Design review of an antibody Fv against a Bradyrhizobium erythrophlei DUF6894 protein

The target is a DUF6894 domain-containing protein from Bradyrhizobium erythrophlei, possibly a single domain of it.

Target sequence: MQKFFFDMKDGVPLRDSVGLEFKTNADAIAHCKVLAQHFRDESLRDDQDLEISVVNALGREIHRQFVHRE

Starting Fv, with the heavy (HC) and light (LC) chains each numbered sequentially: VH: EVQLVESGGGLVQPGGSLRLSCAASGFDLIYSWIHWVRQAPGKGLEWVAYIYAYFGDISYADSVKGRFTISADTSKNTAYLQMNSLRAEDTAVYYCARNDGGRPSHRWIAYWGQGTLVTVSS VL: DIQMTQSPSSLSASVGDRVTITCRASQSISSRLAWYQQKPGKAPKLLIYSASSLQSGVPSRFSGSGSGTDFTLTISSLQPEDFATYYCQQYYSNLFTFGQGTKVEIK

The two are predicted to dock like this:
């Protein structure tokens, strides 16, 4: 199990200080997509897109995704 | 529809404990800023605490730090305020409140429950 | 801690009056300020967010202005339903402090 952090940028940076454990990078990235879908379902449009970064325990970004862009 | 329903208020003696509940519906509590805000009789609003359950982000007002604990049970879509070592100045209506959802940066409170009265008296 | 100071503490006004309430932060909060209306026995209601953005369903006679430390809520033509207590609140820090409130009463 490895720890991953789901930092967000929403006009300002929002750092995940807790994190979640997953077996692989792919599992963490799959969770990022579920999280992005949740925020997409709560808001149909926004002036600025929410961005989610998946960061590993070494502080390296392994994935980045916009919530409201394709 | 977003709804917040507080419960668990009542009469308690100084030094006692009480647990308030905030049942949420119409949204997933785990992805929201959930607040407790209190109002003593005839007084103004006082922010007490928040939780953002997904990130485990918790904050308390200095007046309650060390005595109150905010928590969430995401499987029940419910937040809690455990109040210990209660004092007369904790007497208030306690509101549960939620941010304007959809984005984490929308931190302003947009939804309020009806409140539950806590009375701390001998 | 960011202290929020409202003035006046209370005011009396007539229907049709222009009412102005001010809120001062002890340090810059950018535009991260909200205004709430509360009537007796009721929960507060959001009026203004981001200092000047009108919440959906709130009448256009309400407006907000300011940034940094000095903020203003204005009611351009006071209506009978606007007699209430008004609160500002900062959401810049993780402590979400309120002003002490301004009671608007019938003259």
């Amino acid at each position: 199990m490895q720890k991953f952090f789901f930092d967000m940028k929403d006009g300002v940076p929002l750092r995940d200080s807790v994190g979640l454990e997953f077996k692989t990078n792919a599992d963490a990235i799959a969770h990022c997509k579920v999280l992005a879908q949740h925020f997409r379902d709560e808001s149909l449009r926004d002036d600025q897109d929410l961005e989610i970064s998946v960061v590993n325990a070494l502080g390296r970004e392994i994935h980045r995704q916009f919530v409201h862009r394709e | 529809e977003v709804q917040l329903v507080e419960s668990g208020g009542g009469l308690v003696q100084p030094g006692g404990s009480l647990r308030l509940s905030c049942a949420a519906s119409g949204f997933d509590l785990i992805y929201s800023w959930i607040h407790w805000v209190r109002q003593a009789p005839g007084k103004g609003l006082e922010w007490v605490a928040y939780i953002y359950a997904y990130f485990g982000d918790i904050s308390y007002a200095d007046s309650v730090k060390g005595r109150f604990t905010i928590s969430a049970d995401t499987s029940k879509n419910t937040a809690y305020l455990q109040m210990n070592s209660l004092r007369a100045e904790d007497t208030a209506v306690y509101y549960c409140a939620r941010n304007d959802g959809g984005r984490p940066s929308h931190r302003w409170i947009a939804y309020w429950g009806q409140g539950t009265l806590v009375t701390v008296s001998s | 801690d960011i202290q929020m100071t409202q003035s006046p503490s209370s005011l009396s006004a007539s229907v049709g009056d222009r009412v102005t309430i001010t809120c001062r932060a002890s340090q810059s909060i950018s535009s991260r300020l909200a205004w709430y209306q509360q009537k007796p026995g009721k929960a507060p209601k959001l009026l203004i967010y981001s200092a000047s953005s009108l919440q959906s369903g709130v009448p256009s006679r309400f407006s907000g202005s300011g940034s940094g430390t000095d903020f203003t809520l204005t009611i351009s033509s006071l209506q009978p339903e606007d007699f209430a207590t008004y609160y500002c609140q900062q959401y810049y820090s993780n402590l979400f402090t309120f002003g002490q409130g301004t009671k608007v009463e019938i003259k």

All structures and binding outcomes here are computer predictions, not measurements.

The first mutant, HC Tyr31Glu/Ser105Asn, has weaker predicted binding than the starting Fv. It trades an aromatic ring in CDR-H1 for a negative charge and puts an amide in place of a hydroxyl in CDR-H3. Neither design docks convincingly, so there are no dependable contacts to explain the drop. The starting Fv remains the template, the best design so far and the one on which each new mutant is built.

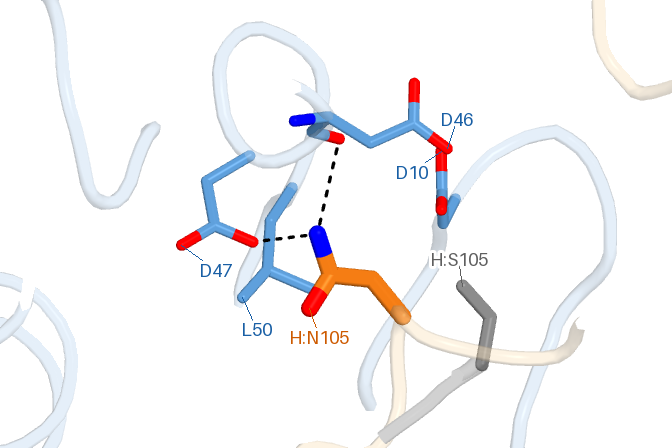
HC Ser105Asn near target Asp10, Asp46, Asp47 and Leu50, with the old side chain in gray, the new one in orange and target residues in blue. Dashes in these pictures mark polar contacts in a single prediction; the text goes by what most predictions agree on, which may be fewer bonds.

HC Tyr31Ile leaves predicted binding about the same. A branched aliphatic side chain replaces the ring, but the model still cannot place the Fv reliably on the target. The substitution is not kept.

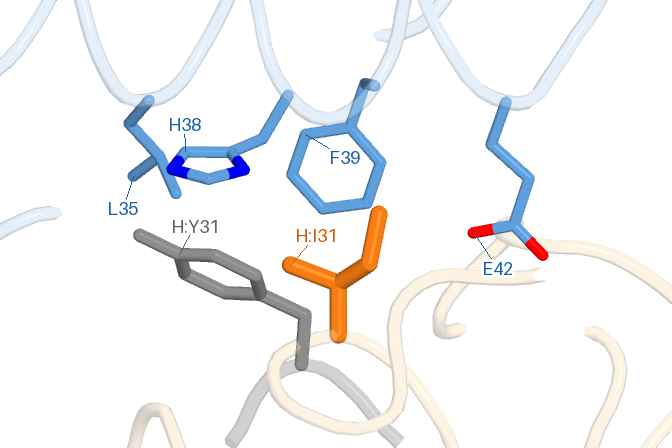
HC Tyr31Ile with target Leu35, His38, Phe39 and Glu42.

With HC Asp28Glu, predicted binding is again essentially unchanged. This CDR-H1 substitution keeps the negative charge and extends its reach by a methylene group. The pose stays uncertain, and the template keeps Asp28.

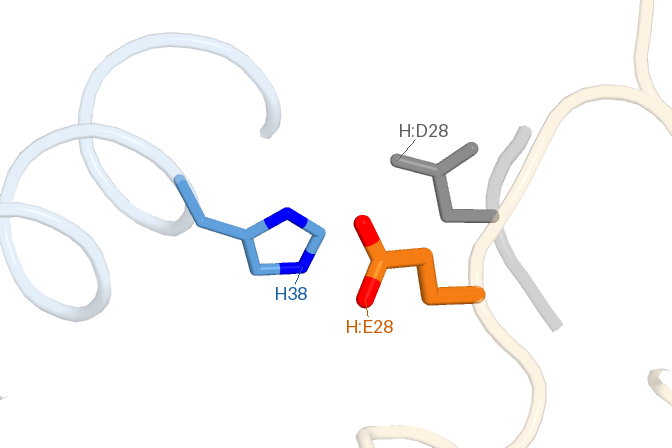
HC Asp28Glu with target His38.

HC Tyr31Glu on its own weakens predicted binding. Glutamate is therefore enough to cause a loss without HC Ser105Asn, whose own effect is unknown. Since isoleucine is tolerated, the charge is a likelier cause than the missing ring, although no trustworthy pose is available to confirm this. It is discarded.

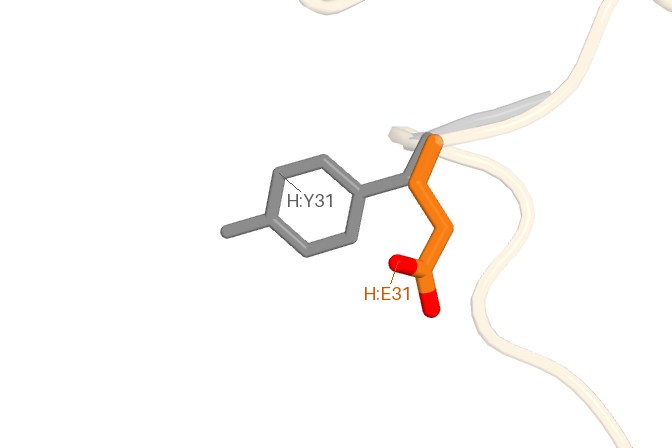
HC Tyr31Glu, with the old binder laid onto the new pose and no target residue close enough to draw.

The double mutant HC Ala53Pro/LC Phe96Pro makes no real difference to predicted binding. Proline restricts the backbone, here in CDR-H2 and CDR-L3, but the Fv still finds no well-defined position on the target. Neither substitution is carried forward.

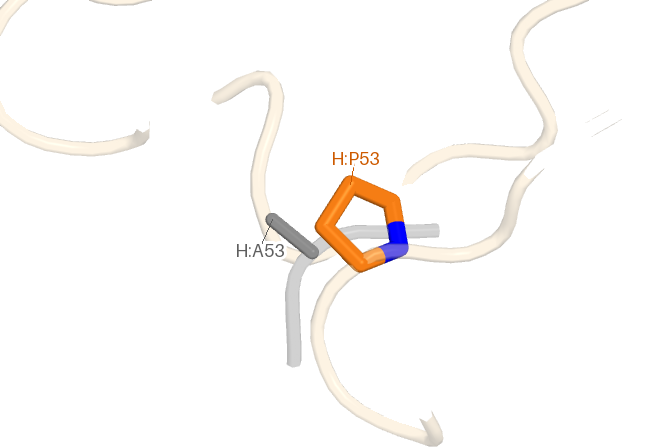
HC Ala53Pro, with no target residue close enough to draw.

Predicted binding is far stronger for HC Trp108Arg/LC Gln55Glu, which becomes the template. The Fv now docks in a credible pose, with both new residues facing a target loop that carries opposite charges side by side. HC Arg108, in CDR-H3, forms a salt bridge with target Asp46, and LC Glu55, in CDR-L2, forms one with target Arg45. Replacing neutral residues with this complementary pair plausibly fixes the orientation of the Fv, even though HC Arg108 also lies near the like charge of target Arg45. Because the substitutions arrive together, neither can be given the credit alone.

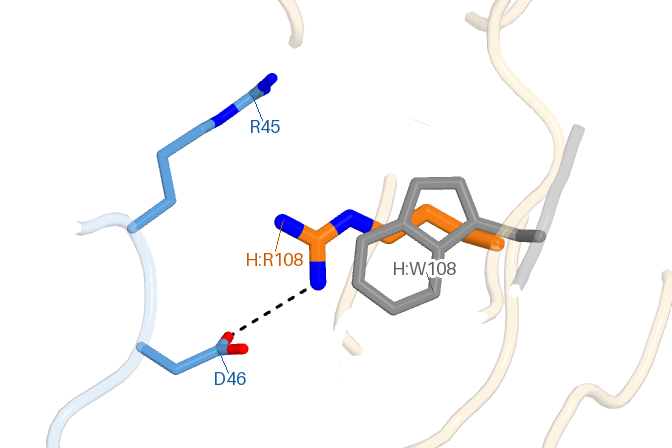
HC Trp108Arg with target Arg45 and Asp46.

HC Trp33Phe gives weaker predicted binding than this template and is set aside. Both the old and the new CDR-H1 ring rest against target Leu14, so the local contact does little to explain the result. Elsewhere, LC Tyr49 loses its hydrogen bond to target Arg45. The smaller ring may let the Fv shift, at a cost to the light chain's hold in this particular template.

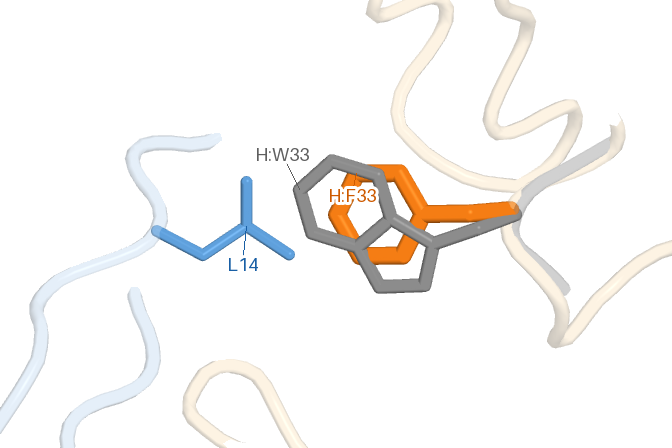
HC Trp33Phe with target Leu14.

LC Tyr49Gln makes predicted binding far weaker. Tyr49 is a framework residue, yet it both lies against target Arg45 and hydrogen bonds to it. With glutamine, the complex no longer has a reliable pose. An amide can make hydrogen bonds but offers no broad, flat face for an arginine to rest on, which suggests that the large ring matters. Tyr49 stays.

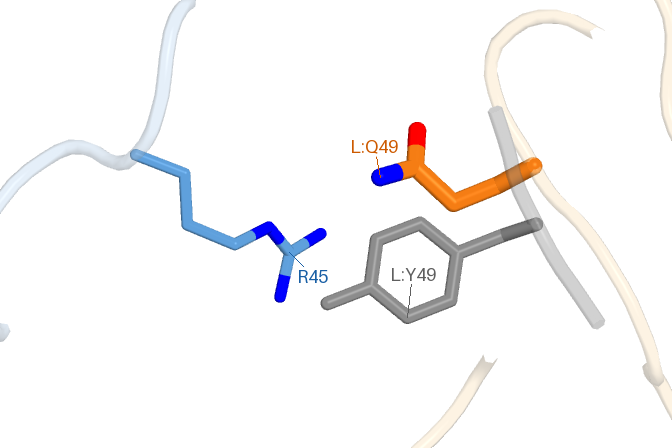
LC Tyr49Gln with target Arg45.

For HC Phe55Tyr/Asp100Glu, predicted binding is stronger, and both substitutions enter the template. In CDR-H2, HC Phe55 packs against target Met8, Leu14 and Asp16 while its backbone hydrogen bonds to target Ser17. Tyrosine keeps that packing and a backbone link to Ser17, and adds a hydrogen bond to the backbone of target Phe6. It suits a site where a polar group borders a largely nonpolar surface.

In CDR-H3 of the same mutant, the salt bridge from HC Asp100 to target Arg45 gives way to packing of the longer Glu100 against target Leu44, and the loop's other contacts rearrange. HC Arg103 leaves its salt bridge with target Asp10, packs and pairs with target Asp47, and hydrogen bonds to the backbone of target Phe39. HC His106 loses a hydrogen bond to target Asp46, while HC Arg108 is no longer close to target Arg45. The gain could come from either loop or both.

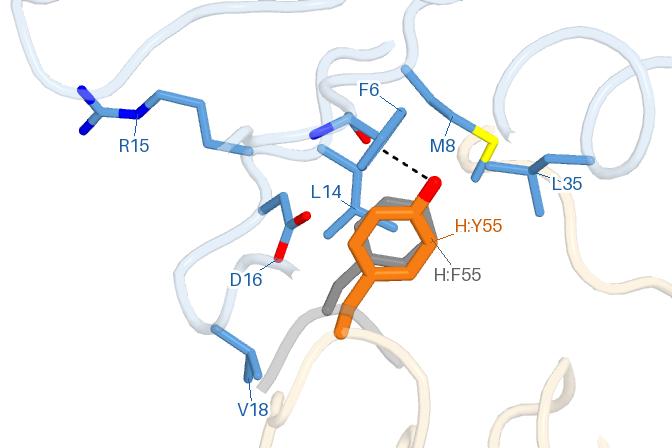
HC Phe55Tyr with target Phe6, Met8, Leu14, Arg15, Asp16, Val18 and Leu35.

Made on this new template, HC Trp33Phe strengthens predicted binding and is kept, the opposite of its earlier result. Tryptophan packs against target Leu14, whereas phenylalanine only grazes it, so the contacts do not account for the gain. One possibility is that the smaller ring fits better once HC Tyr55 and Glu100 are present. The preferred ring size at this position evidently depends on the rest of the design.

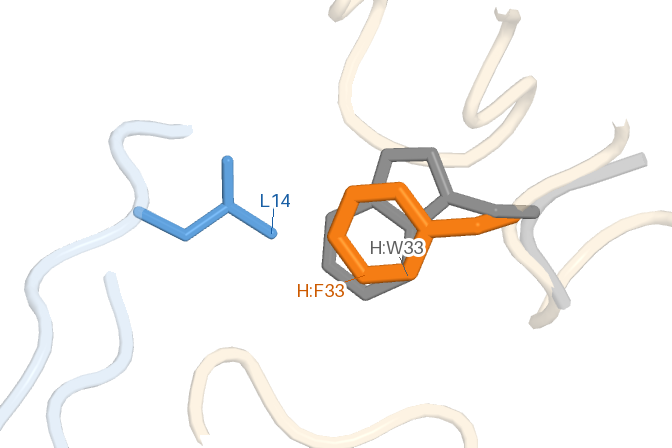
HC Trp33Phe with target Leu14.

LC Leu54Ile has no appreciable effect on predicted binding. The backbone of this CDR-L2 leucine hydrogen bonds to target Arg45, while the isoleucine makes only glancing contact with that residue. The hydrogen bond appears to be peripheral and dispensable. The template retains leucine.

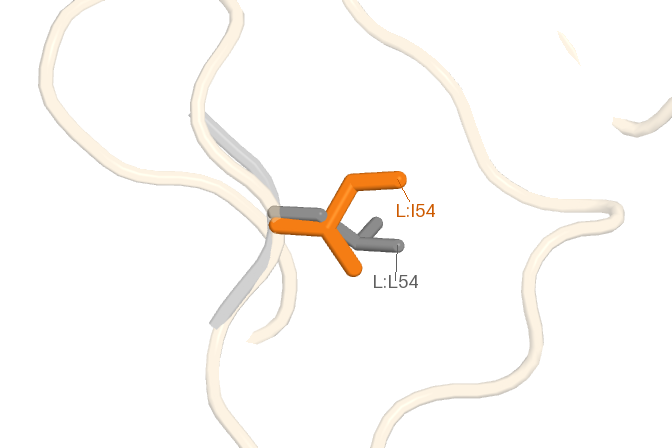
LC Leu54Ile, with no target residue close enough to draw.

Predicted binding is much weaker with HC Gly101Arg. The CDR-H3 glycine just brushes target Glu42 and Leu44, and with arginine in its place the model loses the pose. A nearby glutamate might seem a good partner for a positive charge, but there is probably too little room for a long side chain, or the loop needs a backbone shape that glycine adopts more easily. The substitution is rejected.

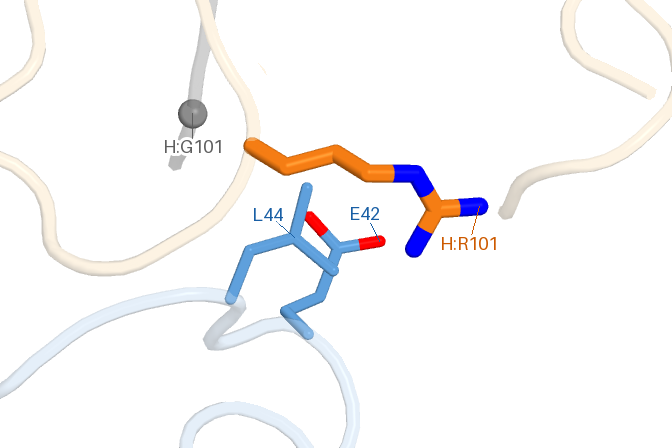
HC Gly101Arg with target Glu42 and Leu44.

The reversion HC Glu100Asp weakens predicted binding. Aspartate gives up the contact with target Leu44, packs against target Arg45 and restores the salt bridge to it, and HC Ser105 and His106 gain hydrogen bonds to target Asp46. Against that, HC Arg103 loses its packing and salt bridge with target Asp47, and HC His106 comes away from target Leu44. This mutant isolates position 100 and shows that glutamate contributes in its own right, so it stays. The longer side chain seems to support an arrangement of CDR-H3 that is worth more than a direct salt bridge to target Arg45.

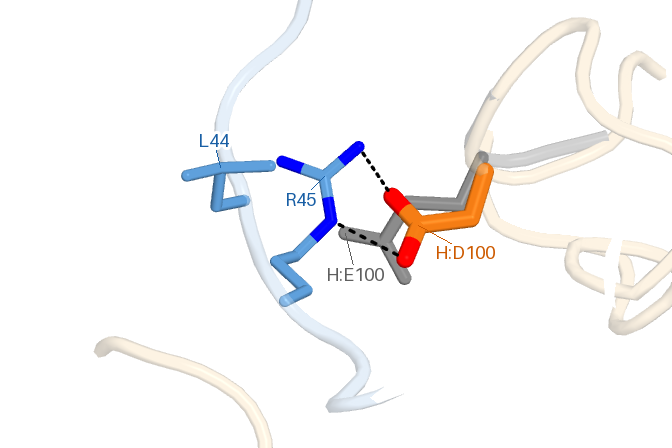
HC Glu100Asp with target Leu44 and Arg45.

HC Pro104Ser leads to far weaker predicted binding. The proline, in the middle of CDR-H3, nestles against target Met8, Asp10, Val12 and Leu14, and no dependable pose survives its replacement. Its ring supplies both a compact nonpolar surface and a constrained backbone. Serine offers neither, which probably explains the loss, and Pro104 is retained.

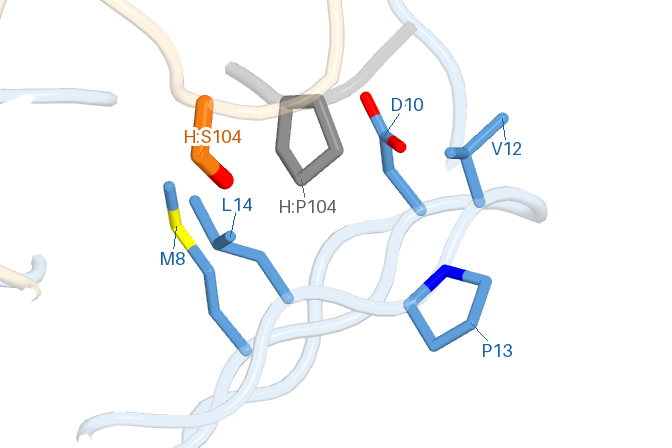
HC Pro104Ser laid onto the earlier design's pose, with target Met8, Asp10, Val12, Pro13 and Leu14.

With HC Gly56Pro, predicted binding is far weaker than the template's. The backbone of this CDR-H2 glycine hydrogen bonds to target Ser17, whereas proline makes only a faint contact with target Val18. The neighboring HC Tyr55 also loses its backbone hydrogen bonds with Ser17. Proline has no amide hydrogen to donate and allows few backbone angles, so it likely distorts the turn that meets this target loop. Glycine stays.

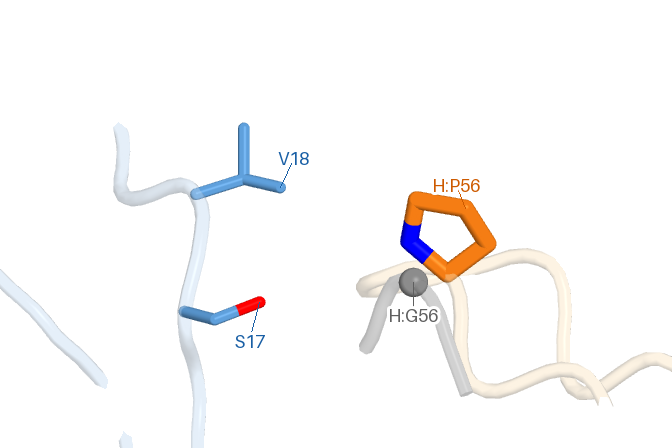
HC Gly56Pro with target Ser17 and Val18.

HC Pro104Asn also makes predicted binding much weaker. As with serine, the Fv can no longer be placed with confidence, and the proline's packing against target Met8, Asp10, Val12 and Leu14 has no identifiable replacement. Asparagine is larger than serine, so added bulk alone does not rescue the site. Both results suggest a need for nonpolar contact, rigidity or both, and the template is unchanged.

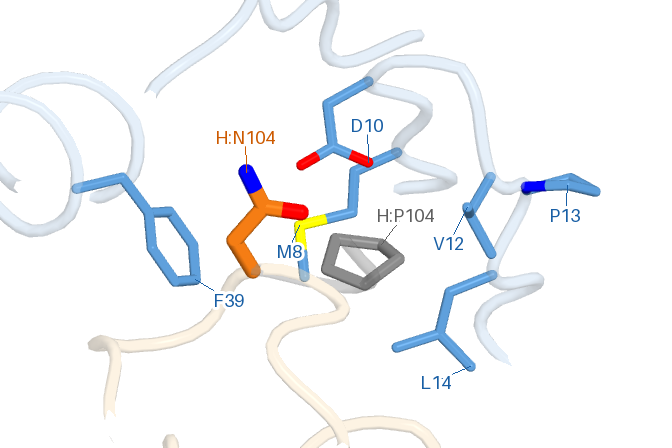
HC Pro104Asn laid onto the earlier design's pose, with target Met8, Asp10, Val12, Pro13, Leu14 and Phe39.

HC Tyr31Leu yields stronger predicted binding and becomes the template. Tyrosine and leucine both pack against Leu35 and His38 on the target helix, so no new partner explains the gain. Leucine may simply fit this partly hydrophobic surface more snugly. A preference for uncharged, greasy side chains would agree with the earlier loss for glutamate and the neutral result for isoleucine, although those were tested in an Fv without a settled pose.

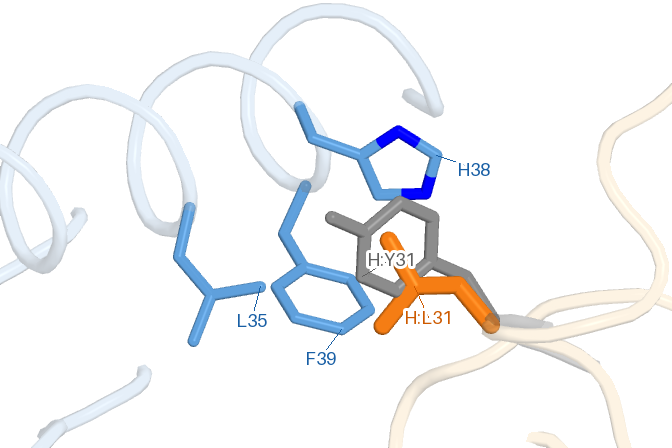
HC Tyr31Leu with target Leu35, His38 and Phe39.

For LC Tyr49His, predicted binding is weaker. In the current template the tyrosine lies against target Asp46, and histidine keeps no consistent contact with the target. The smaller, more polar ring probably falls short of the loop. Together with the glutamine result, this points to a need for a large aromatic side chain, and the substitution is not adopted.

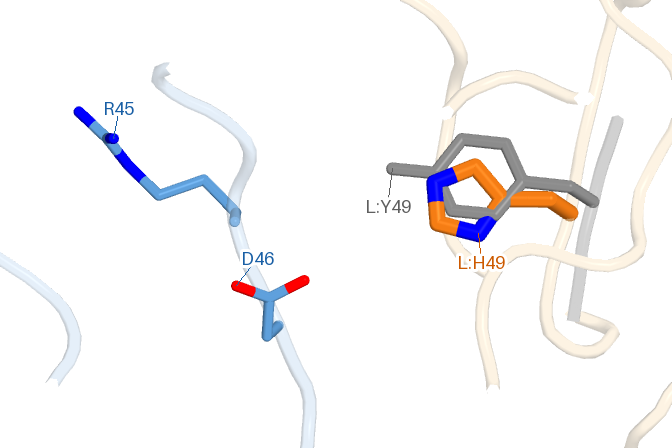
LC Tyr49His with target Arg45 and Asp46.

The best design overall carries HC Tyr31Leu/Trp33Phe/Phe55Tyr/Asp100Glu/Trp108Arg and LC Gln55Glu. Its predicted binding is far stronger than that of the starting Fv, and its interface is modelled with confidence.

Final sequence: VH: EVQLVESGGGLVQPGGSLRLSCAASGFDLILSFIHWVRQAPGKGLEWVAYIYAYYGDISYADSVKGRFTISADTSKNTAYLQMNSLRAEDTAVYYCARNEGGRPSHRRIAYWGQGTLVTVSS VL: DIQMTQSPSSLSASVGDRVTITCRASQSISSRLAWYQQKPGKAPKLLIYSASSLESGVPSRFSGSGSGTDFTLTISSLQPEDFATYYCQQYYSNLFTFGQGTKVEIK

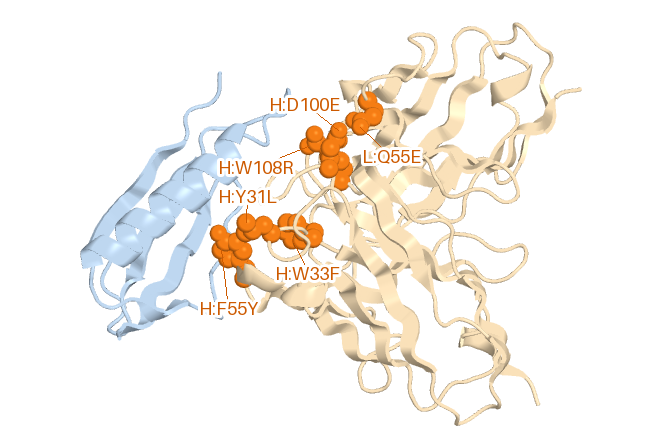
The whole final complex, with the target in pale blue, the binder in pale orange and the side chains that differ from the start as orange spheres.

Against this target, the predictions favor a binder that covers the hydrophobic patch around target Met8 and Leu14, mainly with its heavy chain. HC Pro104 and the aromatic rings of HC Tyr52 and Tyr55 do this, with Tyr55 also hydrogen bonding to the backbone of target Phe6. HC Gly56 appears to let the CDR-H2 backbone meet target Ser17. On the target helix, leucine is preferred at HC 31 against Leu35 and His38, while HC Tyr54 packs on target Leu20 and Leu35 and hydrogen bonds to target His31. HC Tyr52 and Tyr54 were never varied, so their roles rest on the modelled structure alone.

Along the target loop from Glu42 to Asp47, the predictions favor positive charges facing the aspartates, with HC Arg108 at Asp46 and HC Arg103 at Asp47. They prefer glutamate to aspartate at HC 100, beside target Leu44, and tyrosine at LC 49. LC Glu55 is part of the pair that first gives a credible pose, but its salt bridge is not among the final contacts and its separate value is unknown.

The predictions argue against glutamate at HC 31, proline at HC 56, a bulky residue such as arginine at HC 101, small polar residues at HC 104 and smaller polar replacements for LC Tyr49. Phenylalanine at HC 33 is favored only with HC Tyr55 and Glu100 in place, so that choice is worth retesting whenever the surrounding loops change.